A glutamate on one helix of the target, a transcriptional regulator from Nocardia tengchongensis, sits at the centre of this site, with an aspartate and a histidine beside it. The binder is a 118-residue nanobody, numbered sequentially along its chain. All structures and binding outcomes here are computational estimates, and none has been measured.

The target sequence, possibly one domain of the protein: MPSPFARRLNTLFDQWEHRQGRSLSNADFCRQLAARGHPVSKPYLSQLRYGRRANPAPVLASAMAEFFGMERDHFSHPSAPDAPDPATLATQFSTPGLRRLVATATGLSTESLDLLADIAARLRRSEDLPPDDRSAQP

The starting nanobody: QVQLVESGGGLVQPGGSLRLSCVASGFTLSLDSVNWFRQAPGKEREFVAGVSILGARTYYADSVKGRFTVSRDDAKNTVYLQMNSLKPEDTGVYYCKRNSLFDGEPLWGQGTQVTVSS

In silico complex, binder last:
């Protein structure tokens, strides 16, 4: 299963580009972490971002969170309260990527949800997965 | 195999308009965010505009707000940058960059030249 750490870190990279007005490379990020006392190799960072590694040391995770201007425990906490809102409902799923998809898709029109289903079907074919079960959705 | 290809650049007079396209092949773009960058000669690439996965949010650099519009057409696996009221300061090579939630390897296009000159 993909690591929720990888997805959350990759989101922060994208948001950083919007905020800072420039691209953030893995090499740049490694340099910034090393300057803050937390040397990380580019291959290790790549493995974290690809999801081949999970749960970096708490000190390193805190340093990454601080670089992005987040609280030190950003990667340790669920992102939402347990109220029955879209984000809370999404935490009921075991697959972190599926939870985020549901949370993002909540409130979309029927036409938009049909488009999402079409996208998922195309991805299933590209991954050699069985066709979806259309009877599960009235 | 997996690539992004920009098109639609060219020479245009100040005040004119251009529409750039960023076409993805070898993967489905709709599950990724796409950021447009530009690079003037001798400068670093700078962020211009971005669109999140499924088009849920758009973002703009202050220098282009109100003049540029980013959009996506997921049926065509394409992101567009509509550039209006172009200024000489908008001159540069425009790149699209795909960021994935599941893969920290960024994907860049080769770029398309935009020149705003009398």
């Amino acid at each position: 299963m993909p690591s929720p750490f990888a997805r959350r870190l990759n989101t922060l990279f994208d948001q950083w580009e919007h905020r800072q007005g420039r691209s953030l490379s893995n090499a740049d990020f490694c340099r910034q972490l090393a300057a803050r006392g937390h040397p990380v190799s580019k291959p290790y960072l790549s493995q974290l971002r690809y999801g081949r590694r999970a749960n970096p040391a708490p000190v390193l995770a805190s340093a990454m969170a601080e670089f992005f201007g987040m609280e030190r425990d950003h990667f340790s906490h669920p992102s939402a309260p347990d109220a029955p809102d879209p984000a809370t409902l999404a935490t009921q799923f075991s697959t972190p990527g599926l939870r985020r998809l549901v949370a993002t898709a909540t409130g979309l029109s029927t036409e938009s949800l049909d488009l999402l289903a079409d996208i998922a079907a195309r991805l299933r074919r590209s991954e050699d997965l069985p066709p979806d079960d259309r009877s599960a959705q009235p | 195999q997996v690539q992004l290809v920009e098109s639609g650049g060219g020479l245009v007079q100040p005040g004119g308009s251009l529409r750039l396209s960023c076409v993805a092949s070898g993967f489905t773009l709709s599950l990724d965010s796409v950021n447009w960058f530009r690079q003037a000669p001798g400068k670093e690439r700078e962020f211009v505009a971005g669109v999140s996965i499924l088009g849920a949010r758009t973002y703009y650099a202050d220098s282009v707000k109100g003049r540029f519009t980013v959009s996506r057409d997921d049926a065509k696996n394409t992101v567009y940058l509509q550039m209006n009221s172009l200024k000489p300061e908008d001159t540069g090579v425009y790149y699209c960059k795909r960021n994935s939630l599941f893969d920290g390897e960024p994907l860049w296009g080769q770029g398309t030249q935009v020149t705003v000159s009398s």

That glutamate, Glu17, forms a salt bridge with the binder's Lys97 in CDR3, the third antigen-binding loop. The binder's Asn35 and Asn99 hydrogen-bond to it and to target Asp14, while framework aromatics lie against the adjoining target loop.

## Candidate 1

Changing Asn99 to Asp and Asp103 to Phe, both in CDR3, makes predicted affinity far lower than at the start. No reliable pose emerges. Asn99 hydrogen-bonds to target Asp14 and Glu17, which would probably repel an aspartate, although the new ring near target Tyr50 may share the blame.

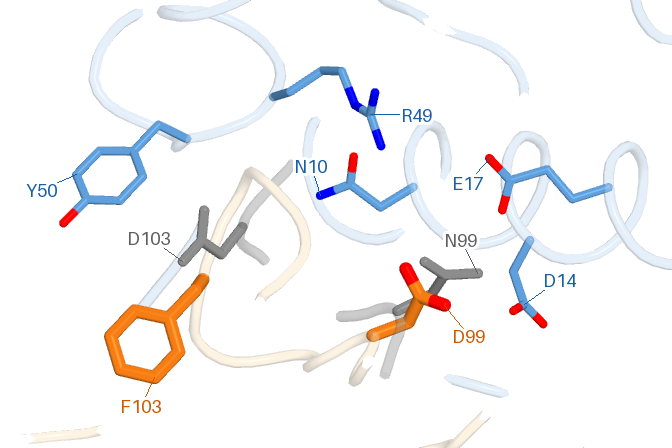
Asn99 to Asp and Asp103 to Phe near target Asp14, Glu17 and Tyr50, with old side chains gray, new ones orange and target residues blue. In every panel, a dashed line is a polar contact in that particular model; the discussion ignores those that don't recur across predictions.

## Candidate 2

With Asn99 to Gln and Leu101 to Arg, the modelled interface deteriorates sharply, and the binder cannot be placed with confidence. Glutamine keeps the amide but may be too long for the same hydrogen bonds. Arginine adds charge and length where the binder's backbone bonds to target Asn10. Either could be responsible.

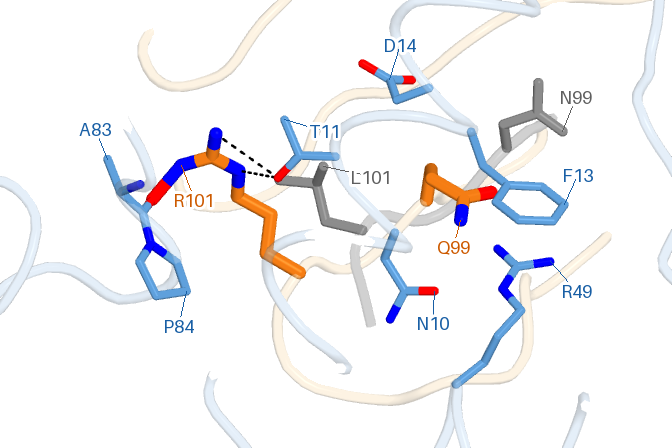
Asn99 to Gln and Leu101 to Arg near target Asn10, Thr11 and Asp14.

## Candidate 3

Ile53 to Val in CDR2 and Phe102 to Tyr in CDR3 give higher predicted affinity, and both are carried forward. Position 53 has no lasting target contact in either form. Phe102 rests against target Arg7, whereas Tyr102 meets Pro2. Aromatic rings often pack well on proline, though neither change is tested alone.

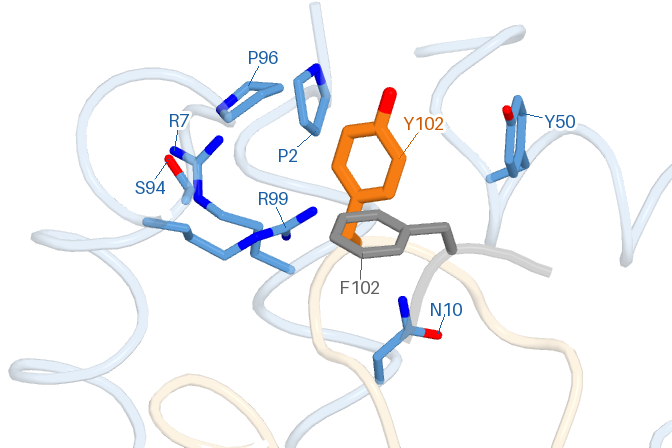
Phe102 to Tyr near target Pro2, Arg7 and Tyr50.

## Candidate 4

Ser33 to Asn in CDR1, with Asp103 to Ser, is superior by the score and becomes the best design so far. Ser33 only grazes target Asp14, while the longer asparagine packs against it and forms a hydrogen bond. Ser103 stays on target Tyr50, without the negative charge. The pose shifts and Lys97 loses its hydrogen bond to target Ser23, apparently an affordable loss.

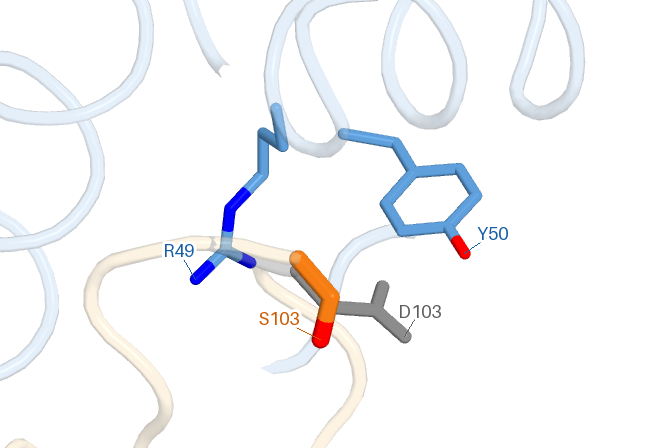
Asp103 to Ser near target Arg49 and Tyr50, with the old binder overlaid on the new pose.

## Candidate 5

Predicted affinity is lower with Leu101 to Ile and Gly104 to Ala in CDR3. In a shifted pose, Ile101 keeps the backbone bond to target Asn10 but leaves Thr11. Ala104 packs against target Ser46, Arg49 and Tyr50, giving up glycine's backbone hydrogen bond to Arg49. Even a new bond from Ser103 to target Tyr50 does not seem to compensate.

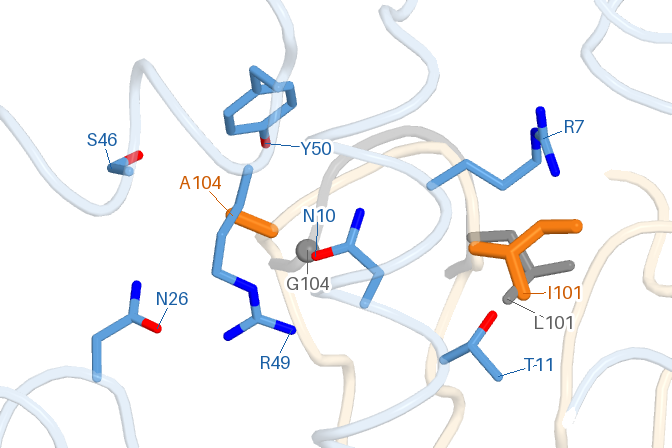
Leu101 to Ile and Gly104 to Ala near target Asn10, Thr11 and Arg49.

## Candidate 6

Ser100 to Thr and Gly104 to Asp, in the same loop, are far inferior by the score. Ser100 only brushes target Asn10, and Gly104 bonds to target Arg49 through its backbone. Aspartate could in principle pair with that arginine, but no dependable pose results, perhaps because the larger side chains distort the loop.

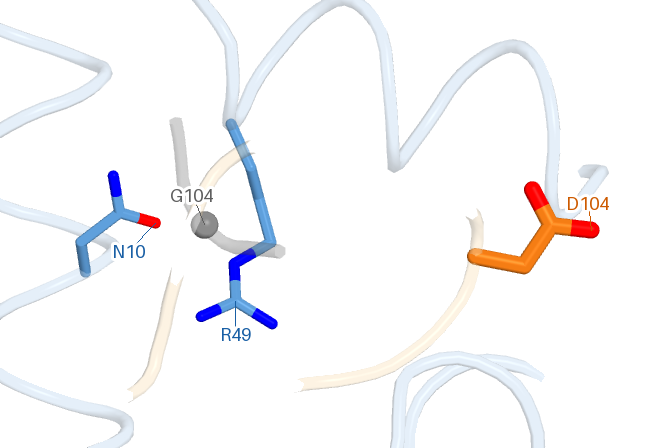
Gly104 to Asp, overlaid on the earlier pose near target Asn10 and Arg49.

## Candidate 7

Returning Tyr102 to Phe and Ser103 to Asp lowers predicted affinity. They still meet target Pro2 and Tyr50, respectively, but the pose moves: Leu101 leaves target Thr11, and Lys97 regains its bond to target Ser23. This suggests that at least one of Tyr102 and Ser103 contributes to the earlier gains.

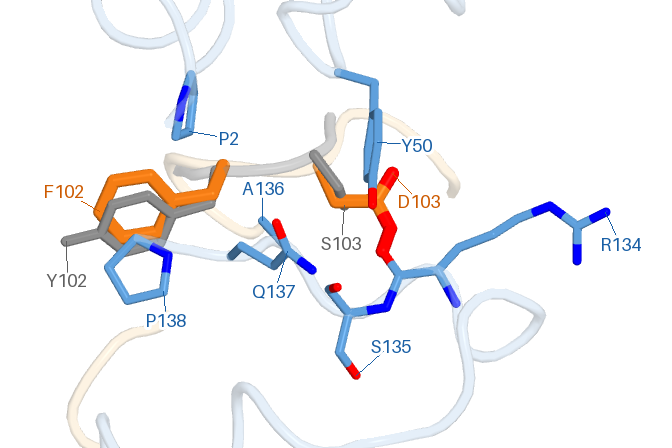
Tyr102 to Phe and Ser103 to Asp near target Pro2 and Tyr50.

## Candidate 8

After Leu31 to Phe in CDR1 and Tyr59 to Asp in CDR2, the modelled interface deteriorates. Neither residue at 31 holds a target contact. Asp59 still packs against target His18 and adds a hydrogen bond, and the shifted pose brings binder Leu54 onto target Phe93. These gains do not explain the decline; possibly the histidine is better served by a broad ring.

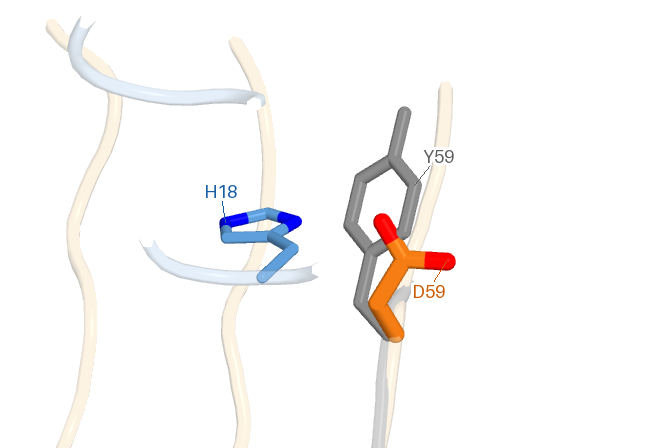
Tyr59 to Asp beside target His18.

## Candidate 9

Tyr59 to Arg and Lys97 to Asp leave predicted affinity far lower, with no trustworthy pose. The lysine's salt bridge to target Glu17 is replaced by a likely repulsion between acids. Removing the aromatic ring from target His18 may add to the cost.

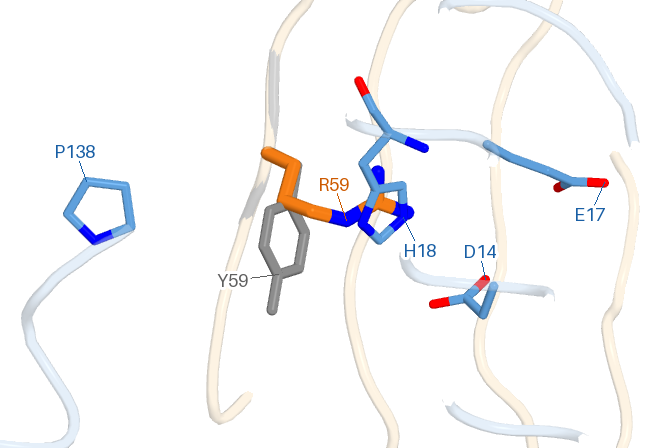
Tyr59 to Arg, overlaid on the earlier pose near target Asp14, Glu17 and His18.

## Candidate 10

With Leu31 to Val and Lys97 to Asn, the candidate is far inferior by the score and has no reliable pose. Since Leu31 makes no steady contact, the likelier cause is the lost salt bridge to target Glu17. A short neutral residue appears to be no more of a substitute for lysine than an acid is.

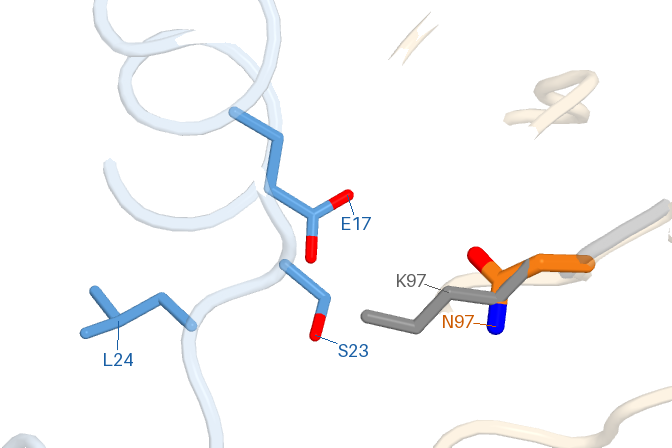
Lys97 to Asn, overlaid on the earlier pose near target Glu17 and Ser23.

## Candidate 11

Leu54 to Val in CDR2 and Leu101 to Ile leave predicted affinity about the same, and neither is kept. As the pose shifts, position 54 moves from target Ile119 to Phe93, and Ile101 again loses target Thr11. This hints that Ala104 is the costlier change in candidate 5, unless Val54 compensates here.

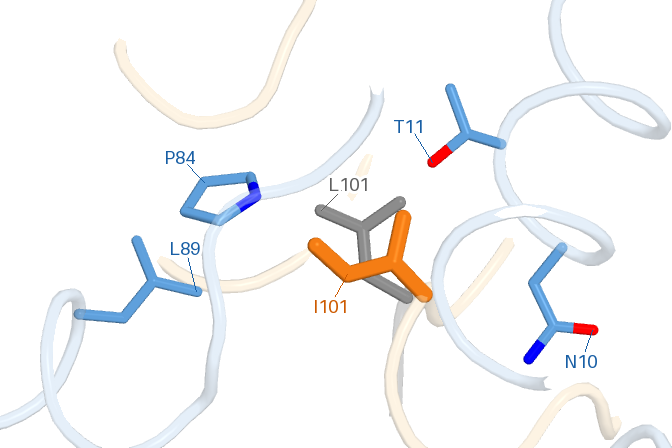
Leu101 to Ile near target Asn10 and Thr11.

## Candidate 12

With Leu31 to Asn in CDR1 and Ser52 to Asp in CDR2, the modelled interface improves, and both changes join the best design so far. Neither position holds a target contact before or after, so direct contacts do not explain the gain. The pose does shift, which may reflect an effect on loop shape.

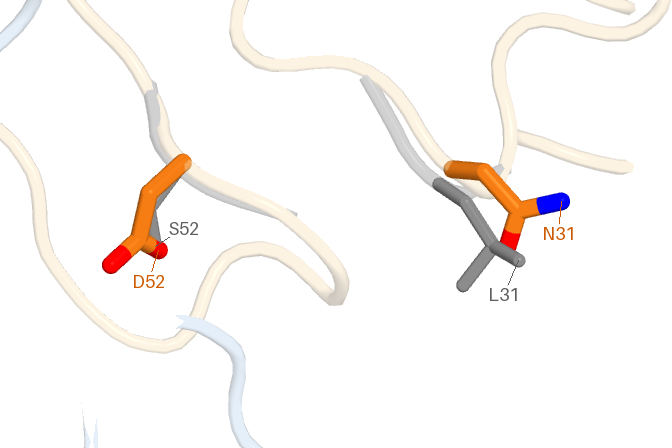
Leu31 to Asn and Ser52 to Asp, with no target residue close enough to draw.

## Candidate 13

Leu101 to Trp and Tyr102 to Trp make predicted affinity much lower. Trp101 keeps the backbone bond to target Asn10 but trades Thr11 for Arg7, while Trp102 stays on target Pro2. The binder shifts, restoring the bond from Lys97 to target Ser23. With so much retained, the contacts hardly account for the drop, though adjacent bulky rings may fit poorly.

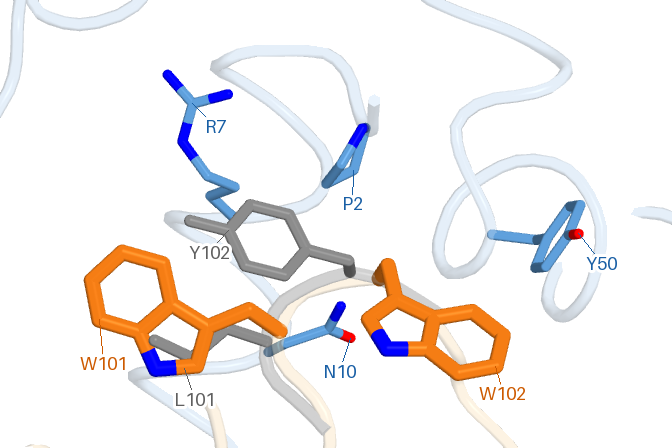
Leu101 to Trp and Tyr102 to Trp near target Pro2, Arg7 and Asn10.

## Candidate 14

Combining Ser100 to Thr with Gly104 to Val makes the modelled interface deteriorate severely. Position 100 still only brushes target Asn10. Gly104, which now just skims target Asn10 and Arg49, gives way to a valine against Tyr50. In the shifted pose, Lys97 regains target Ser23 but Ser103 loses target Tyr50, suggesting that valine displaces its neighbour.

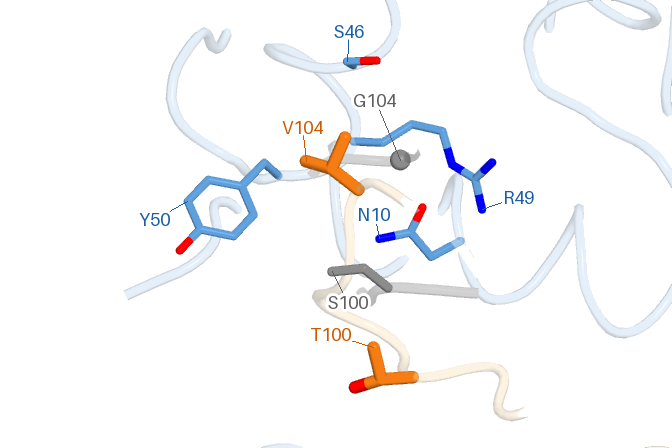
Ser100 to Thr and Gly104 to Val near target Asn10, Arg49 and Tyr50.

## Candidate 15

Leu101 to Val with Gly104 to Trp is inferior by the score. Trp104 spreads over target Asn26, Ser46, Arg49 and Tyr50 and hydrogen-bonds to Ser46. Val101, however, loses the backbone bond to target Asn10 and scarcely reaches Thr11. Added packing in one place seems not to repay a looser fit in another.

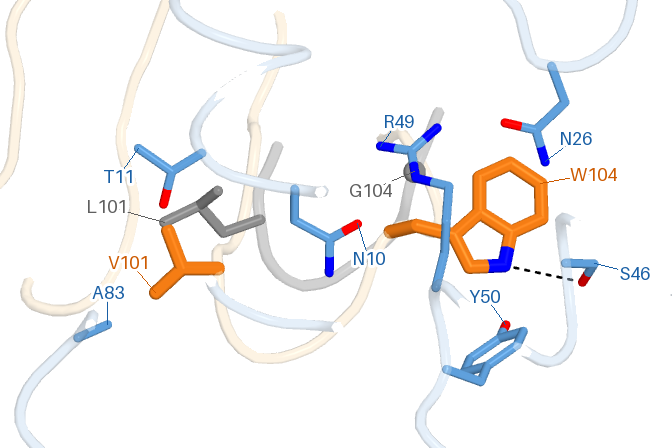
Leu101 to Val and Gly104 to Trp near target Asn10, Thr11, Ser46 and Tyr50.

## Candidate 16

Changing Tyr102 to His and Gly104 to Gln lowers predicted affinity. The smaller His102 only grazes target Pro2, and Gln104 hardly reaches target Tyr50. A shift puts binder Ser103 on target Pro2, and binder Glu105 and Pro106 on target Tyr50. Leu101 loses its backbone bond to target Asn10, which may outweigh that packing.

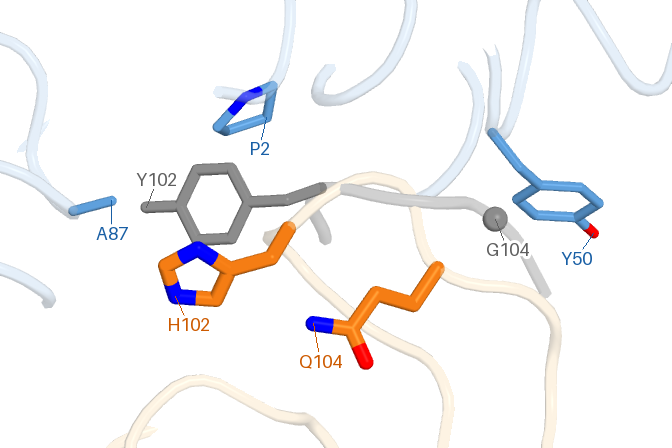
Tyr102 to His and Gly104 to Gln near target Pro2 and Tyr50.

## What the predictions favor

The best design overall is candidate 12, carrying Leu31 to Asn, Ser33 to Asn, Ser52 to Asp, Ile53 to Val, Phe102 to Tyr and Asp103 to Ser. Its predicted affinity is far higher than the starting design's, and its interface is modelled with moderate confidence.

Its sequence: QVQLVESGGGLVQPGGSLRLSCVASGFTLSNDNVNWFRQAPGKEREFVAGVDVLGARTYYADSVKGRFTVSRDDAKNTVYLQMNSLKPEDTGVYYCKRNSLYSGEPLWGQGTQVTVSS

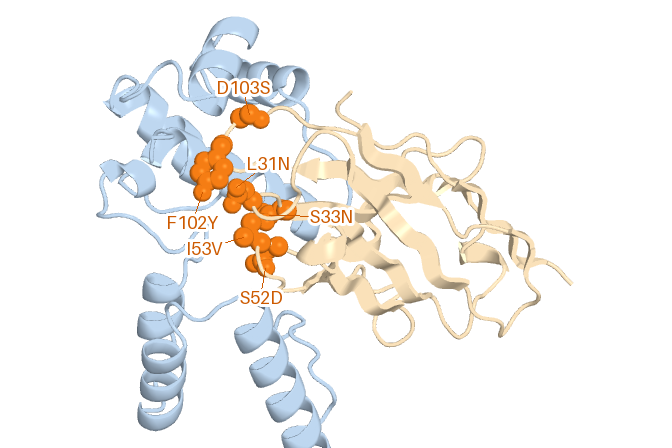
The whole final complex, with the target pale blue, the binder pale orange and side chains that differ from the start as orange spheres.

The predictions favor a binder that meets the target's Asp14 and Glu17 with short amides and a positive charge. Asn33 bonds to the aspartate, Asn35 and Asn99 bond to both acids, and Lys97 supplies the salt bridge. Beside them, the binder's aromatic Phe37, Phe47, Tyr59 and Trp108 cover target Glu17, His18 and the loop from Gly21 to Ser23. Asn35 and the framework residues are never varied, so their value is inferred from contacts alone.

In CDR3, the favored arrangement is Leu101 against target Asn10 and Thr11, Tyr102 on target Pro2, a small neutral Ser103 on target Tyr50, and glycine at 104. Because the changes come in pairs, individual effects remain uncertain. Still, the predictions argue against replacing Lys97, Asn99 or Tyr59, against paired tryptophans at 101 and 102, and against every side chain tried at 104, even those that add contacts.